Biochemist: The target is an ABM domain-containing protein from Streptomyces: MAILMHATVPGITAEQYDALHAELLSIPGMFDGCLSHVCVVSPEGLDIYDVWESELHANVFAEKMMPVVEAQGWHSTGGRPEAFPVHNYGFPGITE

The starting antibody Fv, numbered sequentially along each chain, is: VH: EVTLKESGPALVKPTQTLTLTCTFSGFSLNDSLVEVGWIRQPPGKALEWLANILWFGGKVYNPSLKNRLTISKDTSKNQVVLTMTNMDPVDTATYYCARFLRREDYVWGQGTMVTVSS VL: DIQMTQSPSSLSASVGDRVTITCLASEDIRKELAWYQQKPGKAPKLLIYAADNLESGVPSRFSGSGSGTDYTLTISSLQPEDFATYYCQQRYLFPDTFGGGTKVEIK

Predicted structure:
């Protein structure tokens, strides 16, 4: 079952996100099972929204991501990630 | 059935380091989006959150105690360990471990009383 | 840090009474609030999760409500086994702070 993951990351800038995201993209298989990724920037930090093919895919990503986050000096003072089952997923604005 | 059991010394002298172990039965720390936390309660007082270890390995600490706390997970032993340095008589409390799985599946250990005195 | 102000700190009530306990958060916690019951010498027991969801096996006389910063636990008809201390906990942002507790005593 596909899941929507949401994480709030207080106090992290768009520049810090760009650096982390670029590093993650360079790792083979890092985004296996990731169907979509959205990063929203606000004055308070970041909100990340991912859709994963399964909870297992999201777990594998999180385990691989954690060392990279720590190496870049991010502080984990935010909230815990939330997961929701996906009832419907698509891109209705994309025409054949 | 899932159970948690706290283990460690019942008596600790001031300045010593406390090490508490939470052992899981009926559940594997490897297999789920599990979060494990430690909470303490001084006699007759409110619950105080100490630390959590998240399913991906992230660690979060009570800011007023973070220089004294270390939390770790040993999935091969199905255990979570809390270490608290420089113990003081005010740290006398019952120490609980708890597992938080999703938003609705919370299991607490029975607690272990730790007394800090000379 | 998010501060949780729980009130009252204690109350006396009779069997059959309606009991209301409140928790005020210092900022919006998005309904990420748990309510616990604790009896002497025992670990806390989850009653309500996500502000208004009753935990499996908890009697229906318990209910939770609220949003934003204001949250309420209600016991519709107090029973002898409900004399205990109740705690709220926010789980929106670390640290996962607890309220100060509400002791419910027999009148």
């Amino acid at each position: 079952m596909a899941i929507l993951m949401h994480a709030t990351v207080p106090g992290i800038t768009a520049e810090q996100y760009d650096a982390l995201h670029a590093e993650l993209l360079s790792i083979p298989g890092m985004f296996d099972g990731c169907l979509s990724h959205v990063c929203v920037v606000s004055p308070e930090g970041l909100d990340i929204y991912d859709v994963w093919e399964s909870e297992l895919h999201a777990n594998v990503f999180a385990e691989k991501m954690m060392p990279v986050v720590e190496a870049q000096g991010w502080h984990s003072t935010g909230g815990r990630p939330e997961a929701f089952p996906v009832h419907n997923y698509g891109f209705p604005g994309i025409t054949e | 059935e899932v159970t948690l059991k706290e283990s460690g010394p019942a008596l600790v002298k001031p300045t010593q380091t406390l090490t508490l172990t939470c052992t899981f039965s009926g559940f594997s720390l490897n297999d789920s989006l599990v979060e494990v936390g430690w909470i303490r309660q001084p006699p007759g007082k409110a619950l105080e959150w100490l630390a959590n270890i998240l399913w991906f390995g992230g660690k979060v600490y009570n800011p007023s105690l973070k220089n004294r706390l270390t939390i770790s997970k040993d999935t091969s032993k199905n255990q979570v360990v809390l270490t608290m340095t420089n113990m003081d008589p005010v740290d006398t409390a019952t120490y609980y471990c708890a597992r938080f799985l999703r938003r609705e599946d919370y299991v607490w250990g029975q607690g272990t009383m730790v007394t800090v005195s000379s | 840090d998010i501060q949780m102000t729980q009130s009252p700190s204690s109350l006396s009530a009779s069997v059959g009474d309606r009991v209301t306990i409140t928790c005020l958060a210092s900022e919006d916690i998005r309904k990420e609030l748990a309510w616990y019951q604790q009896k002497p010498g025992k670990a806390p027991k989850l009653l309500i999760y996500a502000a208004d969801n009753l935990e499996s096996g908890v009697p229906s006389r318990f209910s939770g409500s609220g949003s934003g910063t204001d949250y309420t636990l209600t016991i519709s008809s107090l029973q002898p086994e409900d004399f205990a201390t109740y705690y709220c906990q926010q789980r929106y942002l670390f640290p996962d702070t607890f309220g100060g507790g509400t002791k419910v005593e027999i009148k």

Structural biologist: All structures and binding outcomes here are computed predictions, not measurements.

Biochemist: What does L to P at light position 93 do?

Structural biologist: Predicted binding is about the same, so the starting design remains the reference. Neither version docks reliably enough to assign contacts.

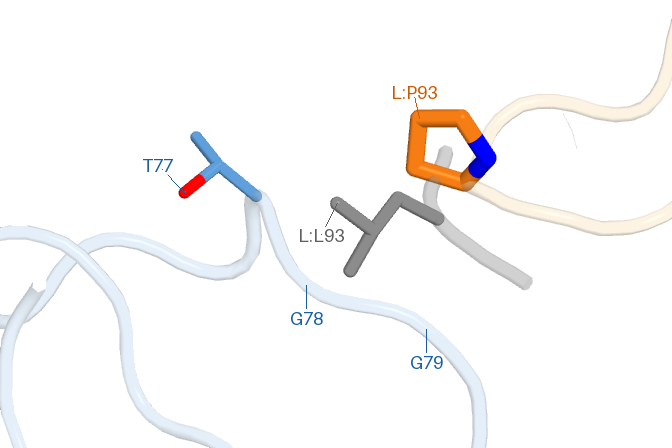
L to P at light position 93 near target T77, G78 and G79, with the old side chain gray, the new one orange and target residues blue. Dashes in these pictures mark polar contacts in a single prediction; the text counts only contacts that most of the models share.

Biochemist: What about E to W at heavy position 35, F to W at 56 and V to T at 60, plus R to Q at light position 91?

Structural biologist: This variant underperforms in silico and is dropped. Its placement is also uncertain, so contacts cannot explain why.

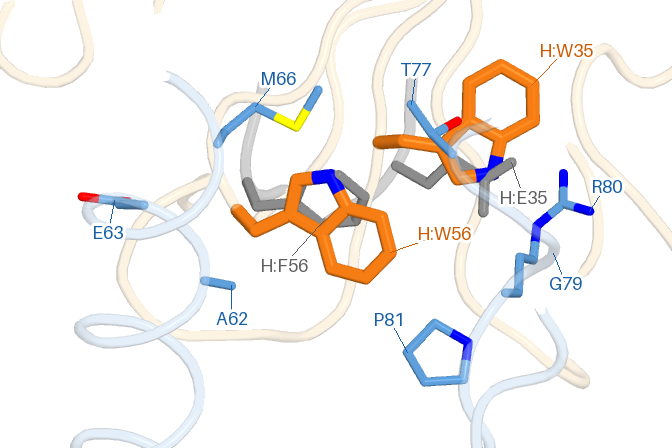
F to W at heavy position 56 and E to W at 35, with target A62, M66, R80 and P81.

Biochemist: And V to F at heavy position 60 alone?

Structural biologist: It is predicted to bind better and becomes the reference. The antibody now adopts a defined pose, with heavy F60, in CDR-H2, resting against target loop residues S76 and T77. A broad aromatic ring plausibly covers these small residues in a way that valine cannot.

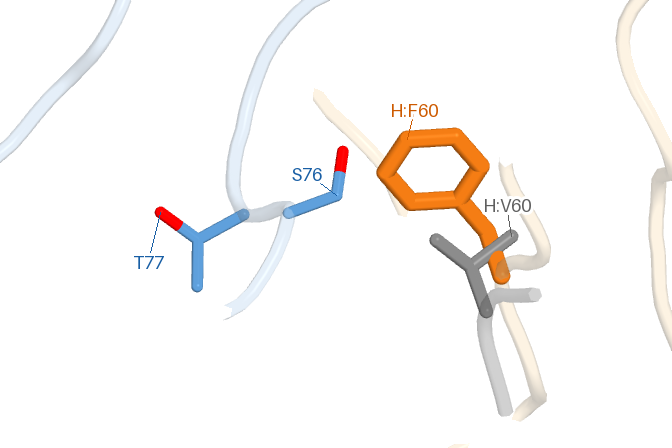
V to F at heavy position 60, with target S76 and T77.

Biochemist: How does F to L at heavy position 60 compare?

Structural biologist: The calculation disfavors it, so phenylalanine stays. The pose that had the ring against target S76 and T77 becomes uncertain. Leucine is also hydrophobic, which suggests that the ring's size or flatness matters.

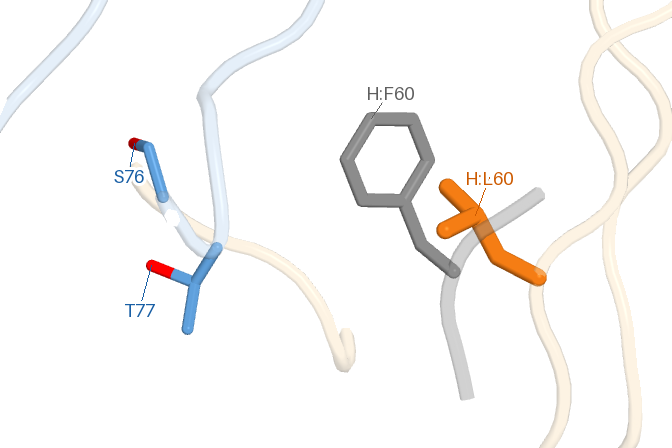
F to L at heavy position 60, with target S76 and T77.

Biochemist: What happens with R to N at heavy position 102?

Structural biologist: Expected affinity hardly changes, and the reference keeps arginine. Neither residue makes a consistent target contact from this CDR-H3 position.

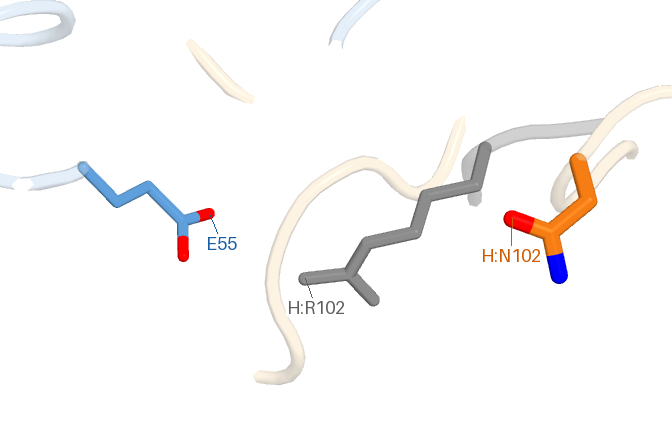
R to N at heavy position 102, with target E55.

Biochemist: And D to K at heavy position 31?

Structural biologist: It comes out level in silico and is not kept. Neither side chain engages the target from this spot in CDR-H1, probably explaining why reversing the charge matters so little.

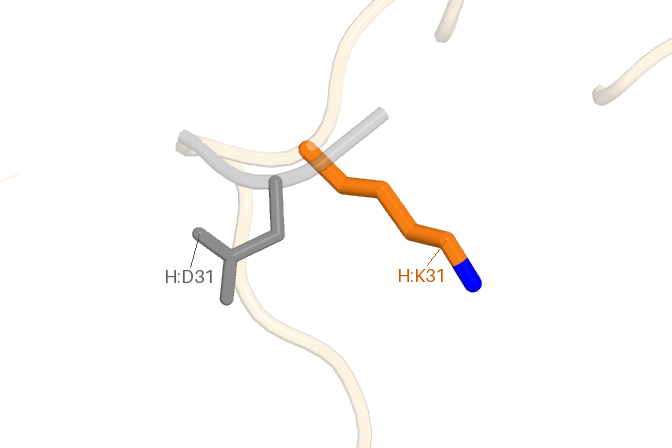
D to K at heavy position 31, with the old binder overlaid on the new pose.

Biochemist: What about S to T at heavy position 32 with R to L at light position 91?

Structural biologist: The pair is expected to enhance affinity, and both carry forward. In CDR-H1, heavy S32 only grazes target helix residues E55 and N59, whereas T32 hydrogen-bonds to both and presses against E55. Its extra methyl may help orient the hydroxyl. In CDR-L3, light L91 keeps the backbone hydrogen bond to target R80 and gives up arginine's packing there, but no longer sets one positive charge beside another.

Meanwhile, target E82 gains contact with heavy L33 and switches its salt bridge from heavy R103 to R102, while heavy L54 loses its packing against target R80. Neither mutation can take sole credit.

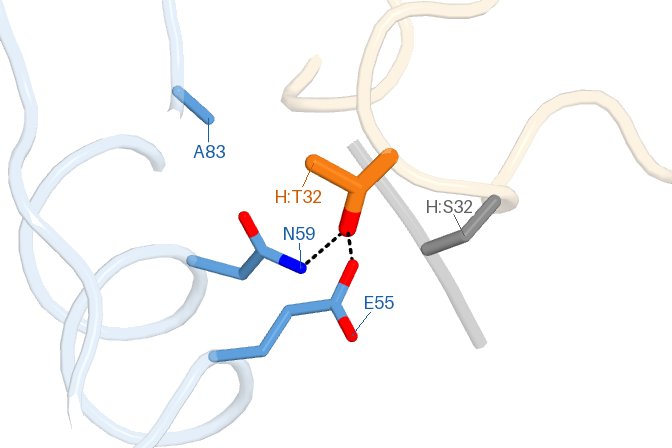
S to T at heavy position 32, with target E55, N59 and A83.

Biochemist: Suppose the heavy chain takes E to S at position 35, L to Y at 101, R to D at 102 and Y to V at 106?

Structural biologist: That variant outperforms the reference in silico and replaces it. Heavy R102 crowds target R80 with a like charge, while D102 makes a backbone hydrogen bond to it. Heavy R103 now lies against target R80 and hydrogen-bonds to its backbone, and light F94 gains contact with target G79.

There are costs. Heavy S35 merely brushes target R80, where E35 forms a salt bridge, and target E82 loses its bridge to heavy R102 and its contact with heavy L33. Heavy positions 101 and 106 make no lasting contact before or after. A better fit around target R80 may outweigh the lost bridges, but no mutation is isolated.

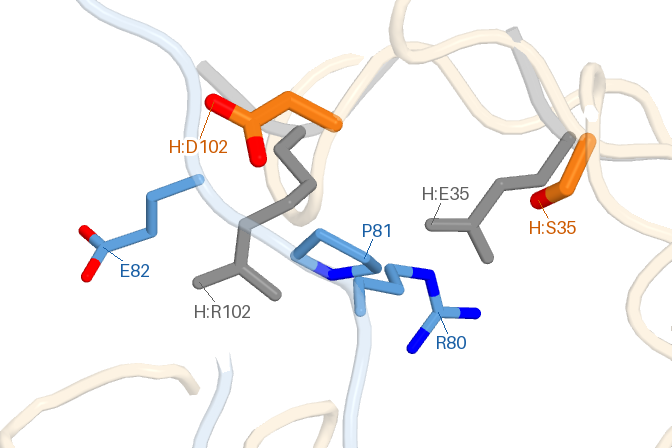
R to D at heavy position 102 and E to S at 35, with target R80, P81 and E82.

Biochemist: How about R to S at heavy position 103 with Y to F at light position 92?

Structural biologist: Predicted binding is far worse, so neither stays. Serine loses heavy R103's hold on target R80 and only skims H75. The pose shifts: light position 92 trades faint contacts with target T8 and G79 for a backbone-to-backbone hydrogen bond with H75, while light L93 and F94 lose their packing against target G78 and G79. The long arginine may help hold the antibody in register, though either mutation could be responsible.

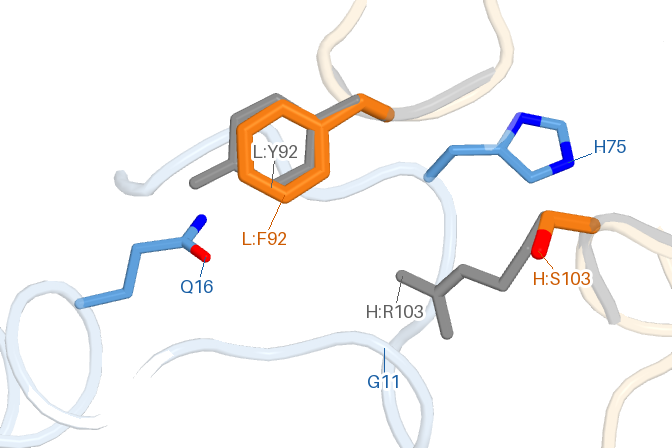
Y to F at light position 92 and R to S at heavy position 103, with target G11, Q16 and H75 and the old binder overlaid on the new pose.

Biochemist: And L to W at heavy position 33 with L to I at 54?

Structural biologist: The calculation strongly disfavors them, and both are dropped. Heavy W33 meets target A83 just as leucine does, and I54 loses only marginal contacts with target R80 and P81. These small differences do not explain so large a decline.

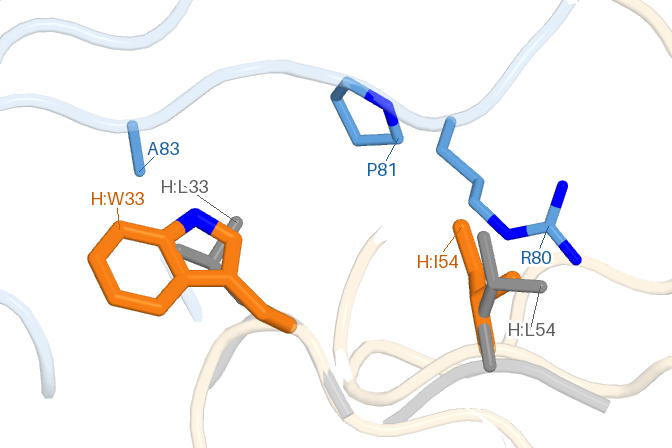
L to W at heavy position 33 and L to I at 54, with target R80, P81 and A83.

Biochemist: What comes of T to M at heavy position 32 with F to H at light position 94?

Structural biologist: They are expected to reduce affinity sharply, so the reference stands. Methionine touches target I3, M5 and E55 but lacks threonine's hydroxyl, and the hydrogen bonds to E55 and N59 disappear. Light H94 keeps the backbone bond with target G78 and adds another hydrogen bond there, yet loses phenylalanine's packing against G79 and R80. Heavy D102 also loses its bond to target R80, although heavy R103 gains a salt bridge with target E82. The new contacts apparently cannot replace the old.

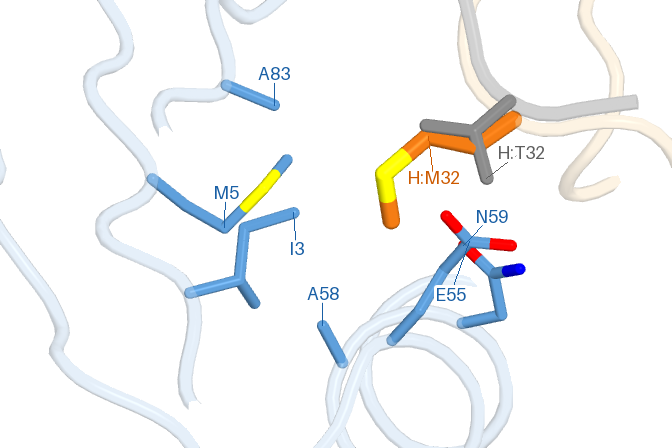
T to M at heavy position 32, with target I3, M5, E55 and N59.

Biochemist: What about S to N at heavy position 35 with R to K at 103?

Structural biologist: This pair underperforms badly in silico and is discarded. Heavy N35 loses serine's faint contact with target R80. Lysine still lies against R80 and forms a salt bridge with target E82, but brings its charge close to R80 without arginine's hydrogen bond to the backbone. The pose shifts, breaking the hydrogen bonds from heavy T32 to target E55 and N59, and from heavy W55 to N59. Keeping a positive charge seems insufficient to preserve the fit.

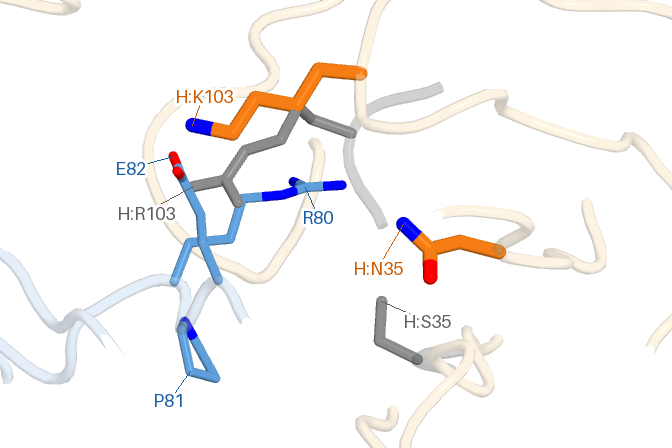
R to K at heavy position 103 and S to N at 35, with target R80, P81 and E82.

Biochemist: And F to I at heavy position 100 by itself?

Structural biologist: It is predicted to bind far worse, so F100 stays. Both residues only graze target R80, yet the antibody moves. Heavy T32 loses its bond to target N59, heavy F60 leaves target T77, and heavy D102 loses its bond to target R80. Light L93 gains contact with target G79, but heavy R103 brings its charge near target R80. I infer that the ring supports the shape of CDR-H3.

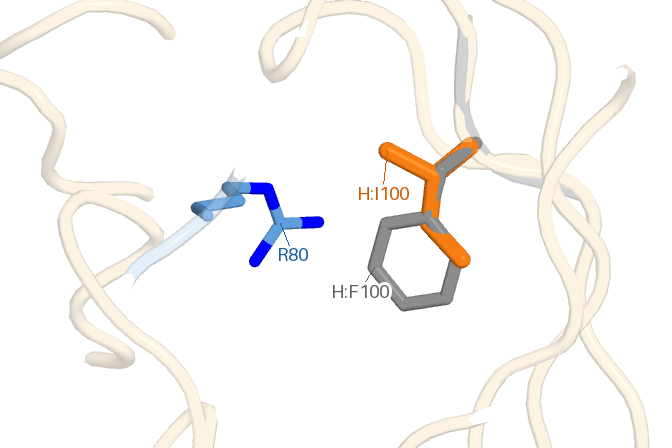
F to I at heavy position 100, with target R80 and the old binder overlaid on the new pose.

Biochemist: What if the heavy chain takes F to L at position 100, D to L at 102, E to R at 104 and V to Y at 106?

Structural biologist: Expected affinity falls steeply, and none is retained. Heavy L102 lies against target R80 without aspartate's backbone bond, and heavy R103 loses its hydrogen bond there too. Heavy L100 drifts out of contact, Y106 just reaches target R80, and position 104 stays unengaged. Added packing by heavy L33, L54 and W55 seemingly fails to compensate, though the mutations cannot be separated.

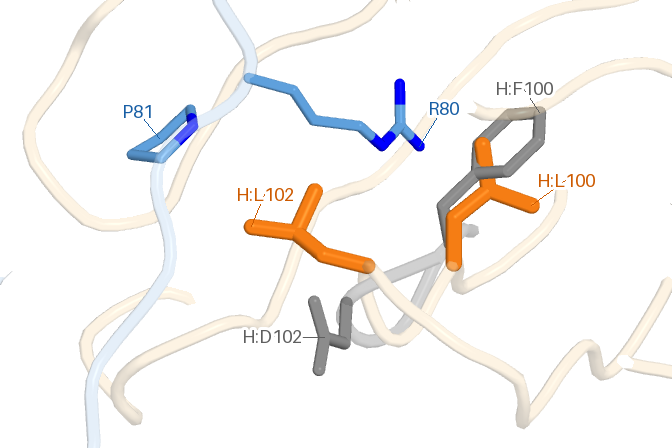
D to L at heavy position 102 and F to L at 100, with target R80 and P81.

Biochemist: And G to A at heavy position 58, F to I at 100, Y to K at 101 and D to Y at 102?

Structural biologist: The set is disfavored by the calculation and is not kept. Heavy A58 meets target M66 more firmly than glycine, and heavy Y102 lies against target R80 and E82. However, heavy positions 102 and 103 lose their hydrogen bonds to R80, and 103 its packing too. Heavy I100 still skims R80, and position 101 remains uninvolved. The decline is smaller than with I100 alone, so the other mutations may partly offset it.

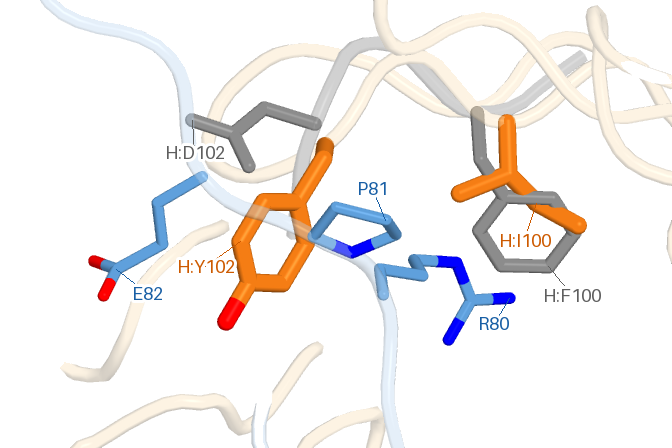
D to Y at heavy position 102 and F to I at 100, with target R80, P81 and E82.

Biochemist: What about F to I at heavy position 60 and Y to T at 61, with L to F at light position 91 and F to L at 94?

Structural biologist: This variant is predicted to bind much worse, so the reference holds. In the reference, heavy F60 and light L91 and F94 all engage the target loop from S76 to R80, while heavy Y61 does not. The variant cannot be placed reliably. That echoes leucine at heavy position 60, although any of these mutations could contribute.

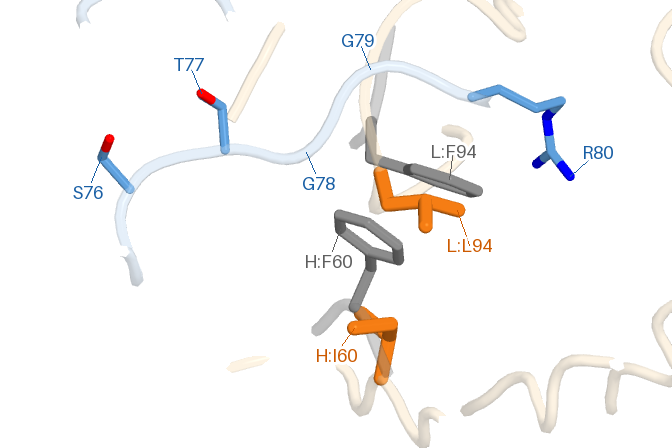
F to L at light position 94 and F to I at heavy position 60, with target S76 through R80.

Biochemist: Which design is best overall?

Structural biologist: The one carrying heavy T32, S35, F60, Y101, D102 and V106 with light L91. It far outperforms the start in silico, with moderate confidence in its modelled interface: VH: EVTLKESGPALVKPTQTLTLTCTFSGFSLNDTLVSVGWIRQPPGKALEWLANILWFGGKFYNPSLKNRLTISKDTSKNQVVLTMTNMDPVDTATYYCARFYDREDVVWGQGTMVTVSS VL: DIQMTQSPSSLSASVGDRVTITCLASEDIRKELAWYQQKPGKAPKLLIYAADNLESGVPSRFSGSGSGTDYTLTISSLQPEDFATYYCQQLYLFPDTFGGGTKVEIK

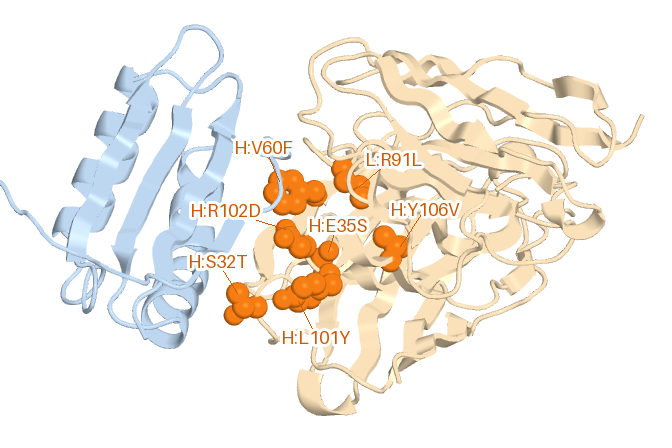
The whole final complex, with the target pale blue, the binder pale orange and side chains that differ from the start as orange spheres.

Biochemist: So what does this target want from a binder?

Structural biologist: Along the target loop from S76 to P81, the predictions favor hydrophobic packing and backbone hydrogen bonds. The clearest preferences are for phenylalanine at heavy position 60, against target S76 and T77, and at heavy position 100, probably as structural support. Light L93 and F94 cover target G78 through R80. Target R80 is the hub, hydrogen-bonded to heavy D102, heavy R103 and light L91, and salt-bridged to light D96.

At the target helix, the favored design offers small, polar heavy T32 to E55 and N59, a hydrogen bond from heavy W55 to N59, and aromatic heavy F56 against A62 and M66. Apart from heavy positions 60 and 100, these preferences rest on combined mutations or modelled contacts alone.

The predictions argue against aliphatic replacements for those two rings, against crowding target R80 with positive charge, and against trading the hydrogen bonds for extra packing or a salt bridge to target E82.